Mutating a minibinder against Diphthamide biosynthesis protein 3

The target was Diphthamide biosynthesis protein 3 from Piroplasmida.

Target sequence: MSTTLTNTESRLDYSTEIINEVGLAGFNDQLVYEIVKLSDCEYDSETETFYYLCPCGDIFELFLEDLLKGNNVAECPSCSLRIKIDLKPGDLDEYVQMRN

Starting binder: QSRRIRLLLHYKRIFKRVRPEVIRAARRAFGGDPSALFHYHLAEARRLAERNGGKGFAVRMRADMKNDRITATVYDFSSKRALVMRFNVPPLQ

Folding the sequences together gives this model.
């Protein structure tokens, strides 16, 4: 099959749906864009850095060391959106264990 | 580890392609010039709507890398309707 457009990297497949009478479920009303589970971040053990995608097309970064100090907010370097990591007691233990 | 980082960077590139599609679709669905009224912060979107006769949009984008999907949601304060877009992300390699 051939297409009239040869730029396959720029074409995205998607579907759309309009939902009537929708509440704001899934949006948080804090001063941050999103409250994020640590398990939803990608982790790089060599740099001890957690990554999470920003809707602007950049990446949030949080260092393990900052999380251990209680600094659980990241700001996007490009658009200044902020996320907050939803840390529960013991969430960081497995990452500290990786150091050994 | 390198595969997970390469996957993250793949999605980073795709997010940049997704945004103009979301803006275009929201314009078709809700009218106006939503690029000036888009906010990722719900509180800012609400404040904008309150100051502009109910016109304002909240936008959220989430990656689901396990299922090769990106979901974008645009909530229109004026009509109280949401546009949901589900993008199929080409696999890495």
């Amino acid at each position: 099959m051939s297409t009239t457009l040869t730029n396959t990297e720029s074409r995205l497949d998607y579907s759309t749906e309009i939902i009537n009478e929708v509440g704001l479920a899934g949006f948080n009303d804090q001063l941050v864009y999103e409250i994020v589970k640590l398990s939803d971040c990608e982790y790089d053990s060599e740099t001890e850095t957690f990554y999470y995608l920003c809707p602007c097309g950049d990446i949030f970064e949080l260092f393990l060391e900052d999380l251990l100090k209680g600094n659980n907010v990241a700001e996007c370097p490009s658009c200044s959106l902020r996320i907050k990591i939803d840390l529960k007691p013991g969430d960081l233990d497995e990452y500290v264990q990786m150091r050994n | 580890q390198s595969r997970r980082i390469r996957l993250l960077l793949h999605y980073k590139r795709i997010f940049k392609r997704v945004r103009p599609e979301v803006i275009r679709a929201a314009r078709r669905a809700f009218g106006g010039d939503p690029s000036a009224l888009f906010h990722y912060h719900l509180a800012e979107a609400r404040r904008l709507a309150e100051r502009n006769g109910g016109k304002g949009f909240a936008v959220r984008m989430r990656a689901d890398m396990k299922n090769d999907r990106i979901t974008a949601t645009v909530y229109d304060f004026s009509s109280k309707r949401a546009l949901v877009m589900r993008f199929n992300v080409p696999p890495l390699q």

Every structure and outcome here reflects how a prediction model saw the interface, and none was measured in a lab.

Step 1 changed the binder's arginine 17 to histidine and histidine 41 to phenylalanine. Arg17, on helix 1, had hydrogen-bonded to the backbone of target Ser10 and touched Leu12, while His41, in a loop, lay against target Val32, Tyr33 and Leu81. The pair was predicted to impair binding greatly and was dropped. The variant could not be placed reliably, so its contacts offered no explanation.

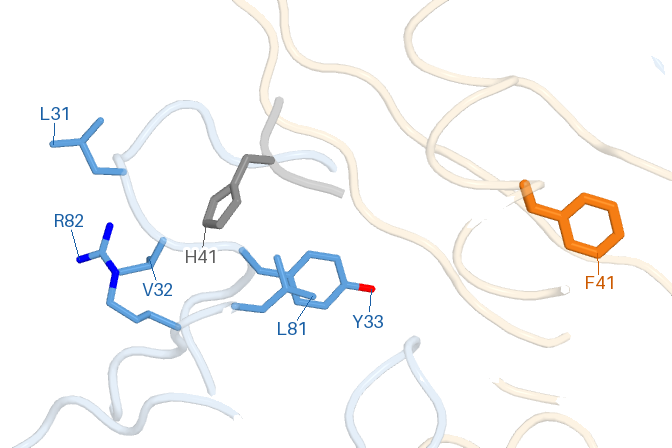
Histidine 41 to phenylalanine, overlaid on the earlier pose near target Val32, Tyr33 and Leu81, with the old side chain gray, the new one orange and the target blue. Each close-up shows one of several predicted models, with close polar atoms joined by dashes; the description keeps to bonds found in a majority of the models.

Step 2 changed arginine 17 to glutamate, arginine 62 to lysine and tyrosine 75 to arginine. Arg17 had met target Ser10 and Leu12, Arg62 on strand 2 had paired with target Glu34, and Tyr75 on strand 3 had covered target Leu24 and Phe27. Predicted binding was about unchanged, and the starting design stayed. Glu17 lost the hydrogen bond, while Lys62 and Arg75 added salt bridges to target Asp40 and Glu21, respectively. Gains and losses may have cancelled.

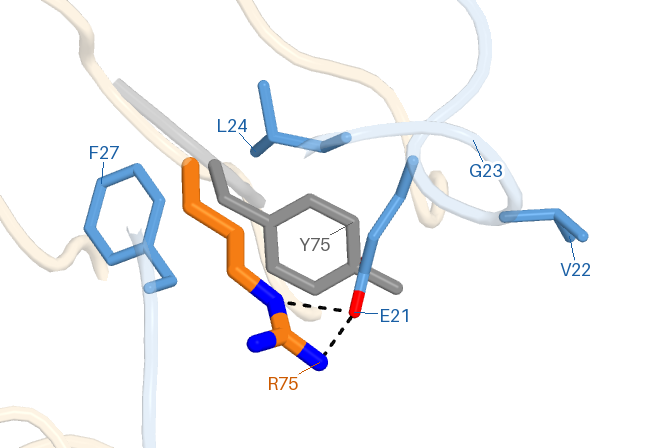
Tyrosine 75 to arginine, with target Glu21, Leu24 and Phe27.

Step 3 combined methionine 61 to serine on strand 2 with arginine 81 to valine and phenylalanine 87 to leucine on strand 4. On the target, Met61 had contacted Tyr33 and Pro55, Arg81 Ile18 and Asn20, and Phe87 Leu12 and Tyr14. A large predicted impairment of binding ruled the set out. No dependable pose emerged, though shrinking three contacting side chains plausibly removed too much packing.

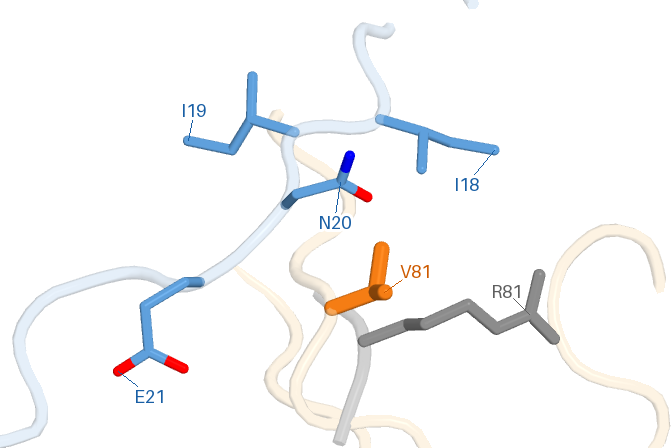
Arginine 81 to valine, with target Ile18 and Asn20.

Step 4 changed arginine 17 to threonine, at the contact with target Ser10 and Leu12, and alanine 82 to valine. Ala82, on strand 4, had touched target Val22 and paired its backbone with Ile19. Predicted binding hardly moved, and neither mutation was kept. Val82 preserved the pairing, while Thr17 only grazed target Leu12, suggesting again that the Arg17 hydrogen bond was dispensable.

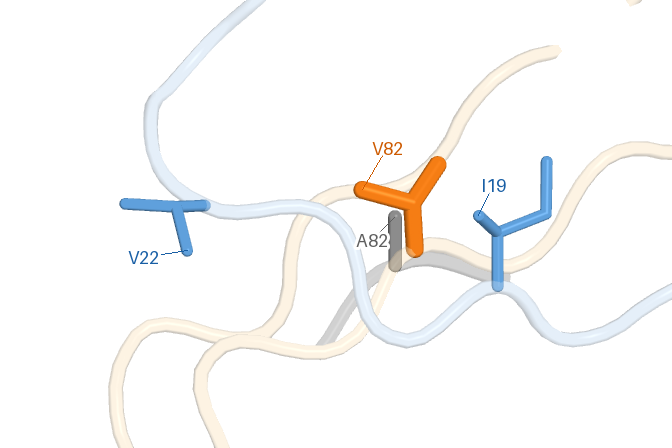
Alanine 82 to valine, with target Ile19 and Val22.

Step 5 made two helix 1 mutations, lysine 12 to tyrosine and arginine 28 to tryptophan. Lys12 had rested on target Gly57 and Ile59, and Arg28 had no lasting contact. Together they were predicted to impair binding and were discarded. Trp28 reached target Ile18, but Tyr12 traded target Ile59 for Asp58, and binder Leu8 lost target Leu53. The ring at position 12 may have unsettled the helix's packing.

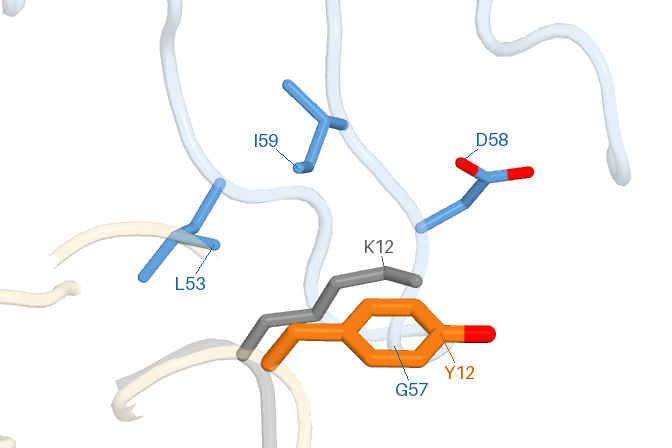
Lysine 12 to tyrosine, with target Gly57, Asp58 and Ile59.

Step 6 changed phenylalanine 15 to tyrosine and arginine 19 to leucine, also on helix 1. Phe15 had covered target Leu53, Cys54 and Pro55, and Arg19 had touched target Cys56. This variant was predicted to improve binding and became the best design so far. Tyr15 covered the same patch and Leu19 merely brushed target Pro55, so the contacts did not explain the gain.

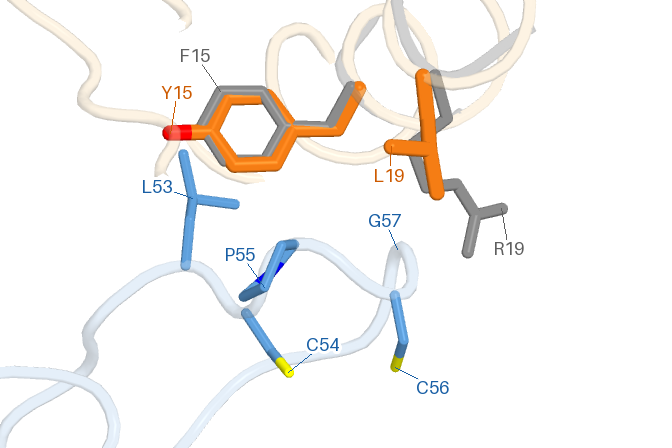
Phenylalanine 15 to tyrosine and arginine 19 to leucine, with target Leu53 through Gly57.

Step 7 changed valine 18 to leucine on helix 1, and leucine 42 to phenylalanine and arginine 47 to methionine on helix 2. Leu42 had leaned on target Phe27, while Val18 and Arg47 grazed target Leu12 and Leu31, respectively. With predicted binding much the same, none was retained. Leu18 settled against target Leu12 and Phe42 added target Leu24, perhaps offset by packing lost at binder Ile14 and Met61.

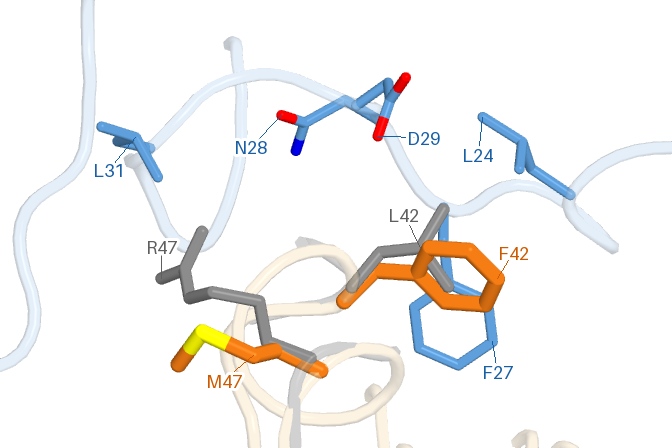
Leucine 42 to phenylalanine and arginine 47 to methionine, with target Leu24, Phe27 and Leu31.

Step 8 changed leucine 7 to arginine and lysine 16 to arginine on helix 1. Leu7 had no regular target partner, and Lys16 had touched target Gly57. The prediction was for impaired binding, so both were set aside. Neither arginine held a contact, and a new salt bridge from binder Lys12 to target Asp58 apparently did not compensate.

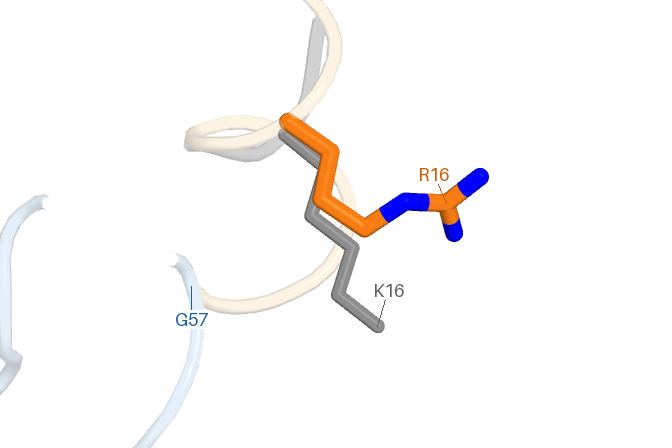
Lysine 16 to arginine, with target Gly57.

Step 9 paired leucine 7 to arginine with lysine 80 to glycine on strand 4. Neither old residue consistently touched the target in the best design so far. These too were predicted to impair binding and were dropped. Arg7 stayed unengaged, and Gly80 skimmed target Asn20 through Val22. Arg7 was shared with step 8 and may have disturbed the binder itself, although glycine can also loosen a strand.

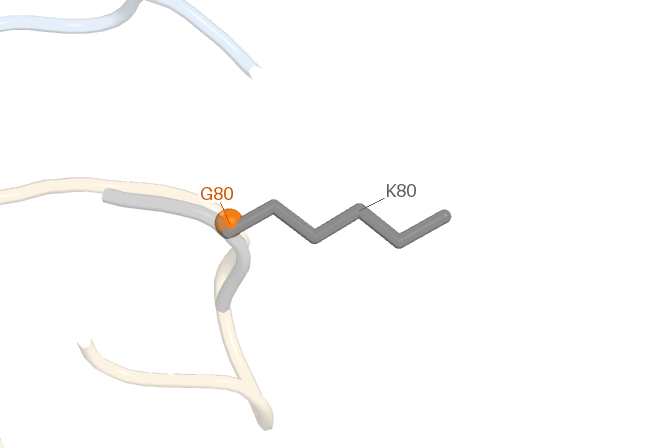
Lysine 80 to glycine, with no target residue near enough to draw.

Step 10 changed tyrosine 15 to asparagine, histidine 41 to asparagine and alanine 58 to leucine. On the target, Tyr15 had covered Leu53 through Pro55, His41 had met Leu31 and Val32, and Ala58 of strand 2 had touched Phe27. The set was predicted to impair binding severely and was rejected. Both asparagines hydrogen-bonded to the target backbone, and Leu58 still met Phe27. Asn15 gave up the ring's broad nonpolar contact, a likely cost.

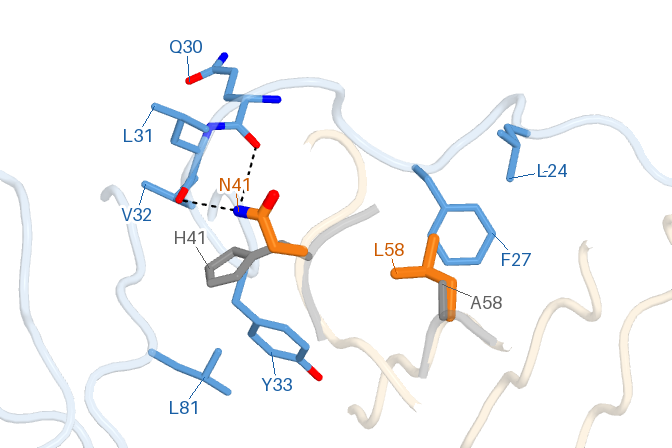
Histidine 41 to asparagine and alanine 58 to leucine, with target Phe27, Gln30 and Leu31.

Step 11 changed arginine 60 to phenylalanine on strand 2 and leucine 83 to phenylalanine on strand 4. Arg60 had hydrogen-bonded to the backbone of target Gly26 and lain against Phe27, while Leu83 met target Thr16 and Ile18. Predicted binding was greatly impaired, and neither was kept. The pose was too uncertain to interpret, though phenylalanine could not supply arginine's hydrogen bond, and either ring might have crowded its site.

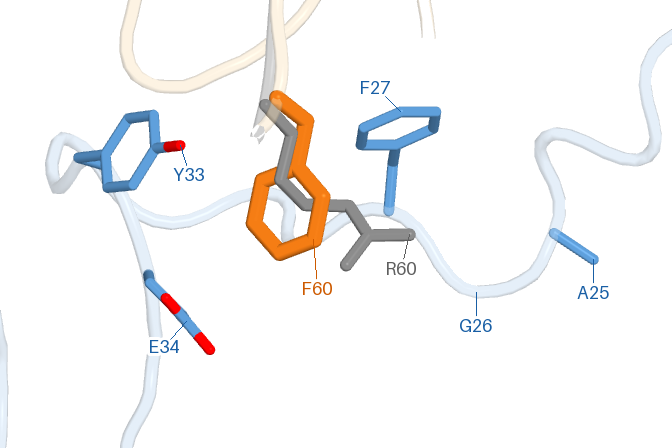
Arginine 60 to phenylalanine, with target Gly26, Phe27 and Tyr33.

Step 12 combined lysine 16 to arginine with histidine 39 to phenylalanine on strand 1. Lys16 had touched target Gly57, and His39 had no stable target contact. The pair was predicted to improve binding and was carried forward. This time Arg16 lay against Gly57 and hydrogen-bonded to its backbone, a good match for arginine's several donors. That bond may have helped, as might an internal effect of Phe39, which stayed off the target.

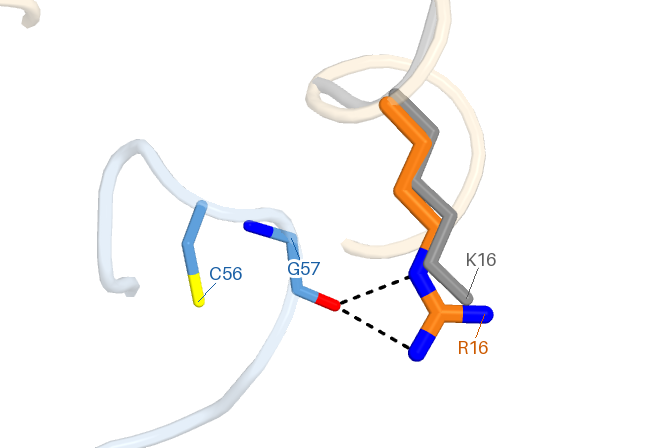
Lysine 16 to arginine, with target Cys56 and Gly57.

Step 13 changed tyrosine 15 to phenylalanine and methionine 65 to histidine. Tyr15 had covered target Leu53 through Pro55, and Met65, in a loop, had grazed target Glu42 and Leu53. Impaired binding was predicted, so the step 12 design stood. Phe15 kept the same partners, but His65 no longer reached Leu53, and binder Asn88 lost a hydrogen bond to target Asp13. Either the missing hydroxyl or the more polar loop residue could have been responsible.

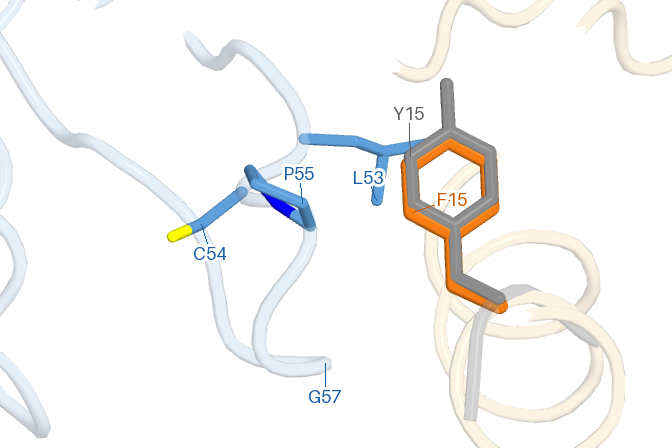
Tyrosine 15 to phenylalanine, with target Leu53, Cys54 and Pro55.

Step 14 changed alanine 25 to glutamine and alanine 29 to tryptophan on helix 1, along with methionine 65 to tyrosine. Ala25 had no regular partner, Ala29 had skimmed target Ile18, and Met65 had grazed target Glu42 and Leu53. The three were predicted to improve binding and entered the best design so far. Gln25 and binder Glu21 hydrogen-bonded to target Tyr14, Trp29 pressed against Ile18, and Tyr65 remained a light contact. The longer side chains probably helped the helix grip the target strand, though none was tested alone.

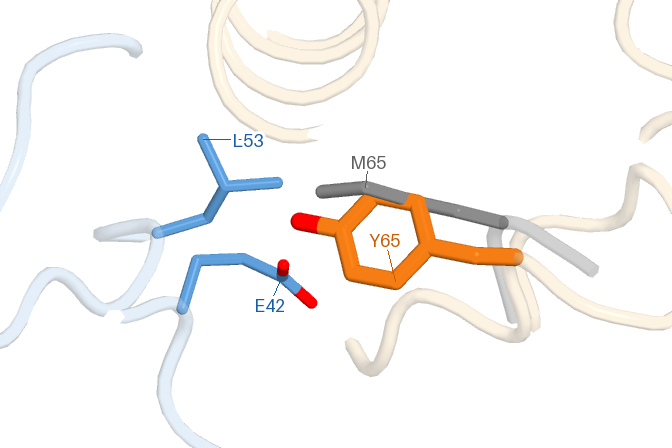
Methionine 65 to tyrosine, with target Glu42 and Leu53.

Step 15 changed tyrosine 15 to glutamine and arginine 16 to lysine. Tyr15 had covered target Leu53 through Pro55, and Arg16 had bonded to the backbone of target Gly57. The mutations were predicted to impair binding sharply and were discarded. Gln15 replaced the ring's packing with a hydrogen bond to the backbone of target Cys54, and Lys16 touched Gly57 without bonding. As in step 10, an amide seemed a poor substitute for the ring.

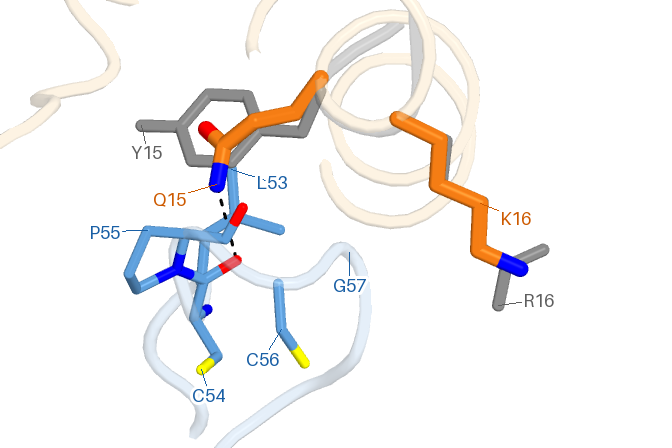
Tyrosine 15 to glutamine and arginine 16 to lysine, with target Leu53 through Gly57.

Step 16 changed valine 59 to methionine on strand 2 and valine 84 to tyrosine on strand 4. Val59 had brushed target Phe27 and Tyr33, while Val84 paired its backbone with target Glu17 and touched Ile19. Predicted binding stayed roughly level, and neither was adopted. Met59 remained peripheral, and Tyr84 lost Ile19 but kept the backbone bond, which may explain the tolerance.

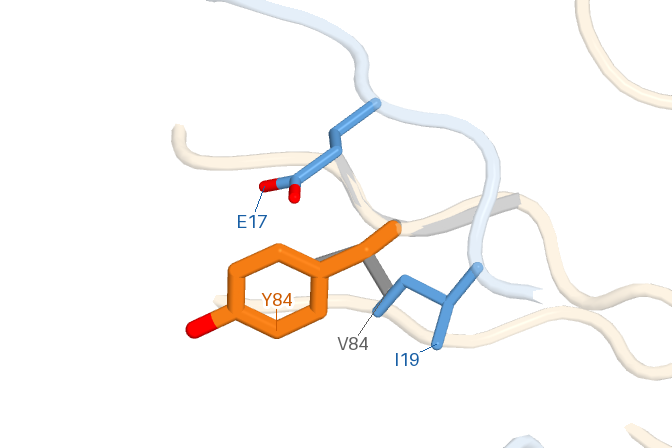
Valine 84 to tyrosine, with target Glu17 and Ile19.

Step 17 changed lysine 12 to tyrosine and threonine 73 to isoleucine. Lys12 had rested on target Gly57 and Ile59, and Thr73, on strand 3, on target Phe27. Binding was predicted to be heavily impaired, and both were dropped. No trustworthy pose was available. Tyr12 had also featured in the setback at step 5, making it a suspect without clearing Ile73.

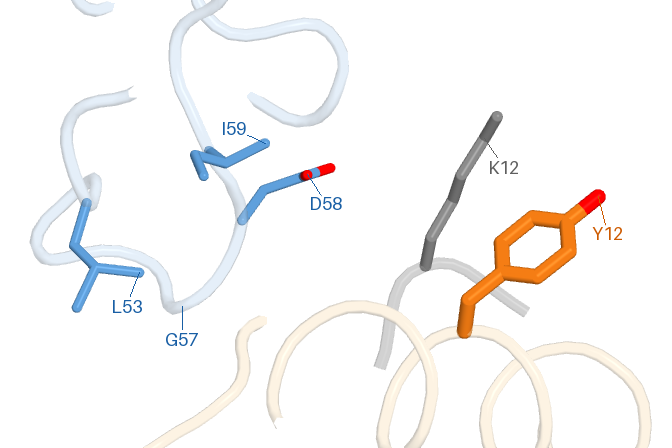
Lysine 12 to tyrosine, with target Leu53, Gly57 and Ile59.

Step 18 changed tyrosine 65 to histidine and valine 84 to tyrosine. Tyr65 had grazed target Glu42 and Leu53, and Val84 had engaged target Glu17 and Ile19. The pair was predicted to impair binding greatly and was rejected. His65 lost Leu53, and Tyr84 kept only its backbone bond. Since Tyr84 had been tolerated in step 16, His65 was the likelier cause, although such light contacts hardly explained so large an effect.

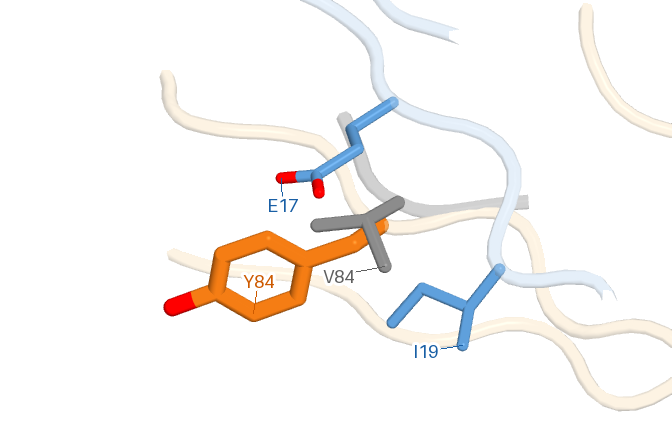
Valine 84 to tyrosine, beside target Glu17 and Ile19.

The step 14 design was the best overall and was predicted to bind far better than the start. It carried Tyr15 and Leu19 from step 6, Arg16 and Phe39 from step 12, and Gln25, Trp29 and Tyr65 from step 14.

Final binder: QSRRIRLLLHYKRIYRRVLPEVIRQARRWFGGDPSALFFYHLAEARRLAERNGGKGFAVRMRADYKNDRITATVYDFSSKRALVMRFNVPPLQ

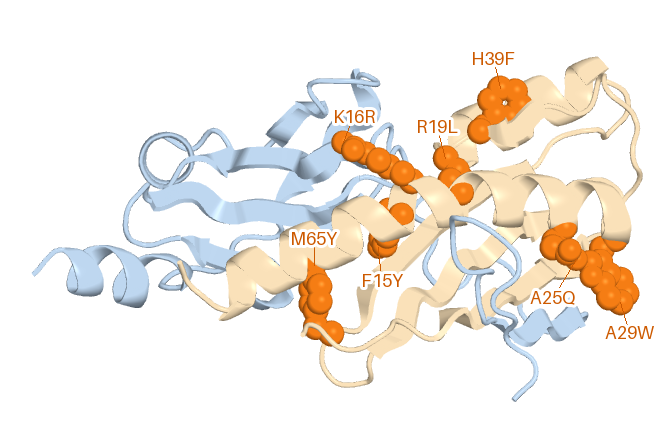
The final complex, with the target pale blue, the binder pale orange and side chains that differ from the start as orange spheres.

Overall, the predictions favored a binder whose strand 4 paired with target Asp13 through Ile19, using the backbones of Ala82, Val84, Arg86 and Asn88, with nonpolar Leu83, Met85 and Phe87 packed alongside. Helix 1 reached the same stretch through a hydrogen-bonding side chain at position 25 and a large aromatic at 29. At target Leu53 through Ile59, the favored binder had an aromatic ring at 15, apparently best as tyrosine, with leucine at 8, lysine at 12 and arginine at 16. Binder Leu42, Ala58, Arg60, Thr73 and Tyr75 surrounded target Phe27.

The predictions disfavored variants with an amide at binder position 15, tyrosine at 12, histidine at 65 or arginine at 7. They also argued for caution in replacing His41 or Arg60, or shrinking several packed side chains at once. Extra salt bridges brought no evident advantage. Because every step combined mutations, these preferences for individual positions remained inferences.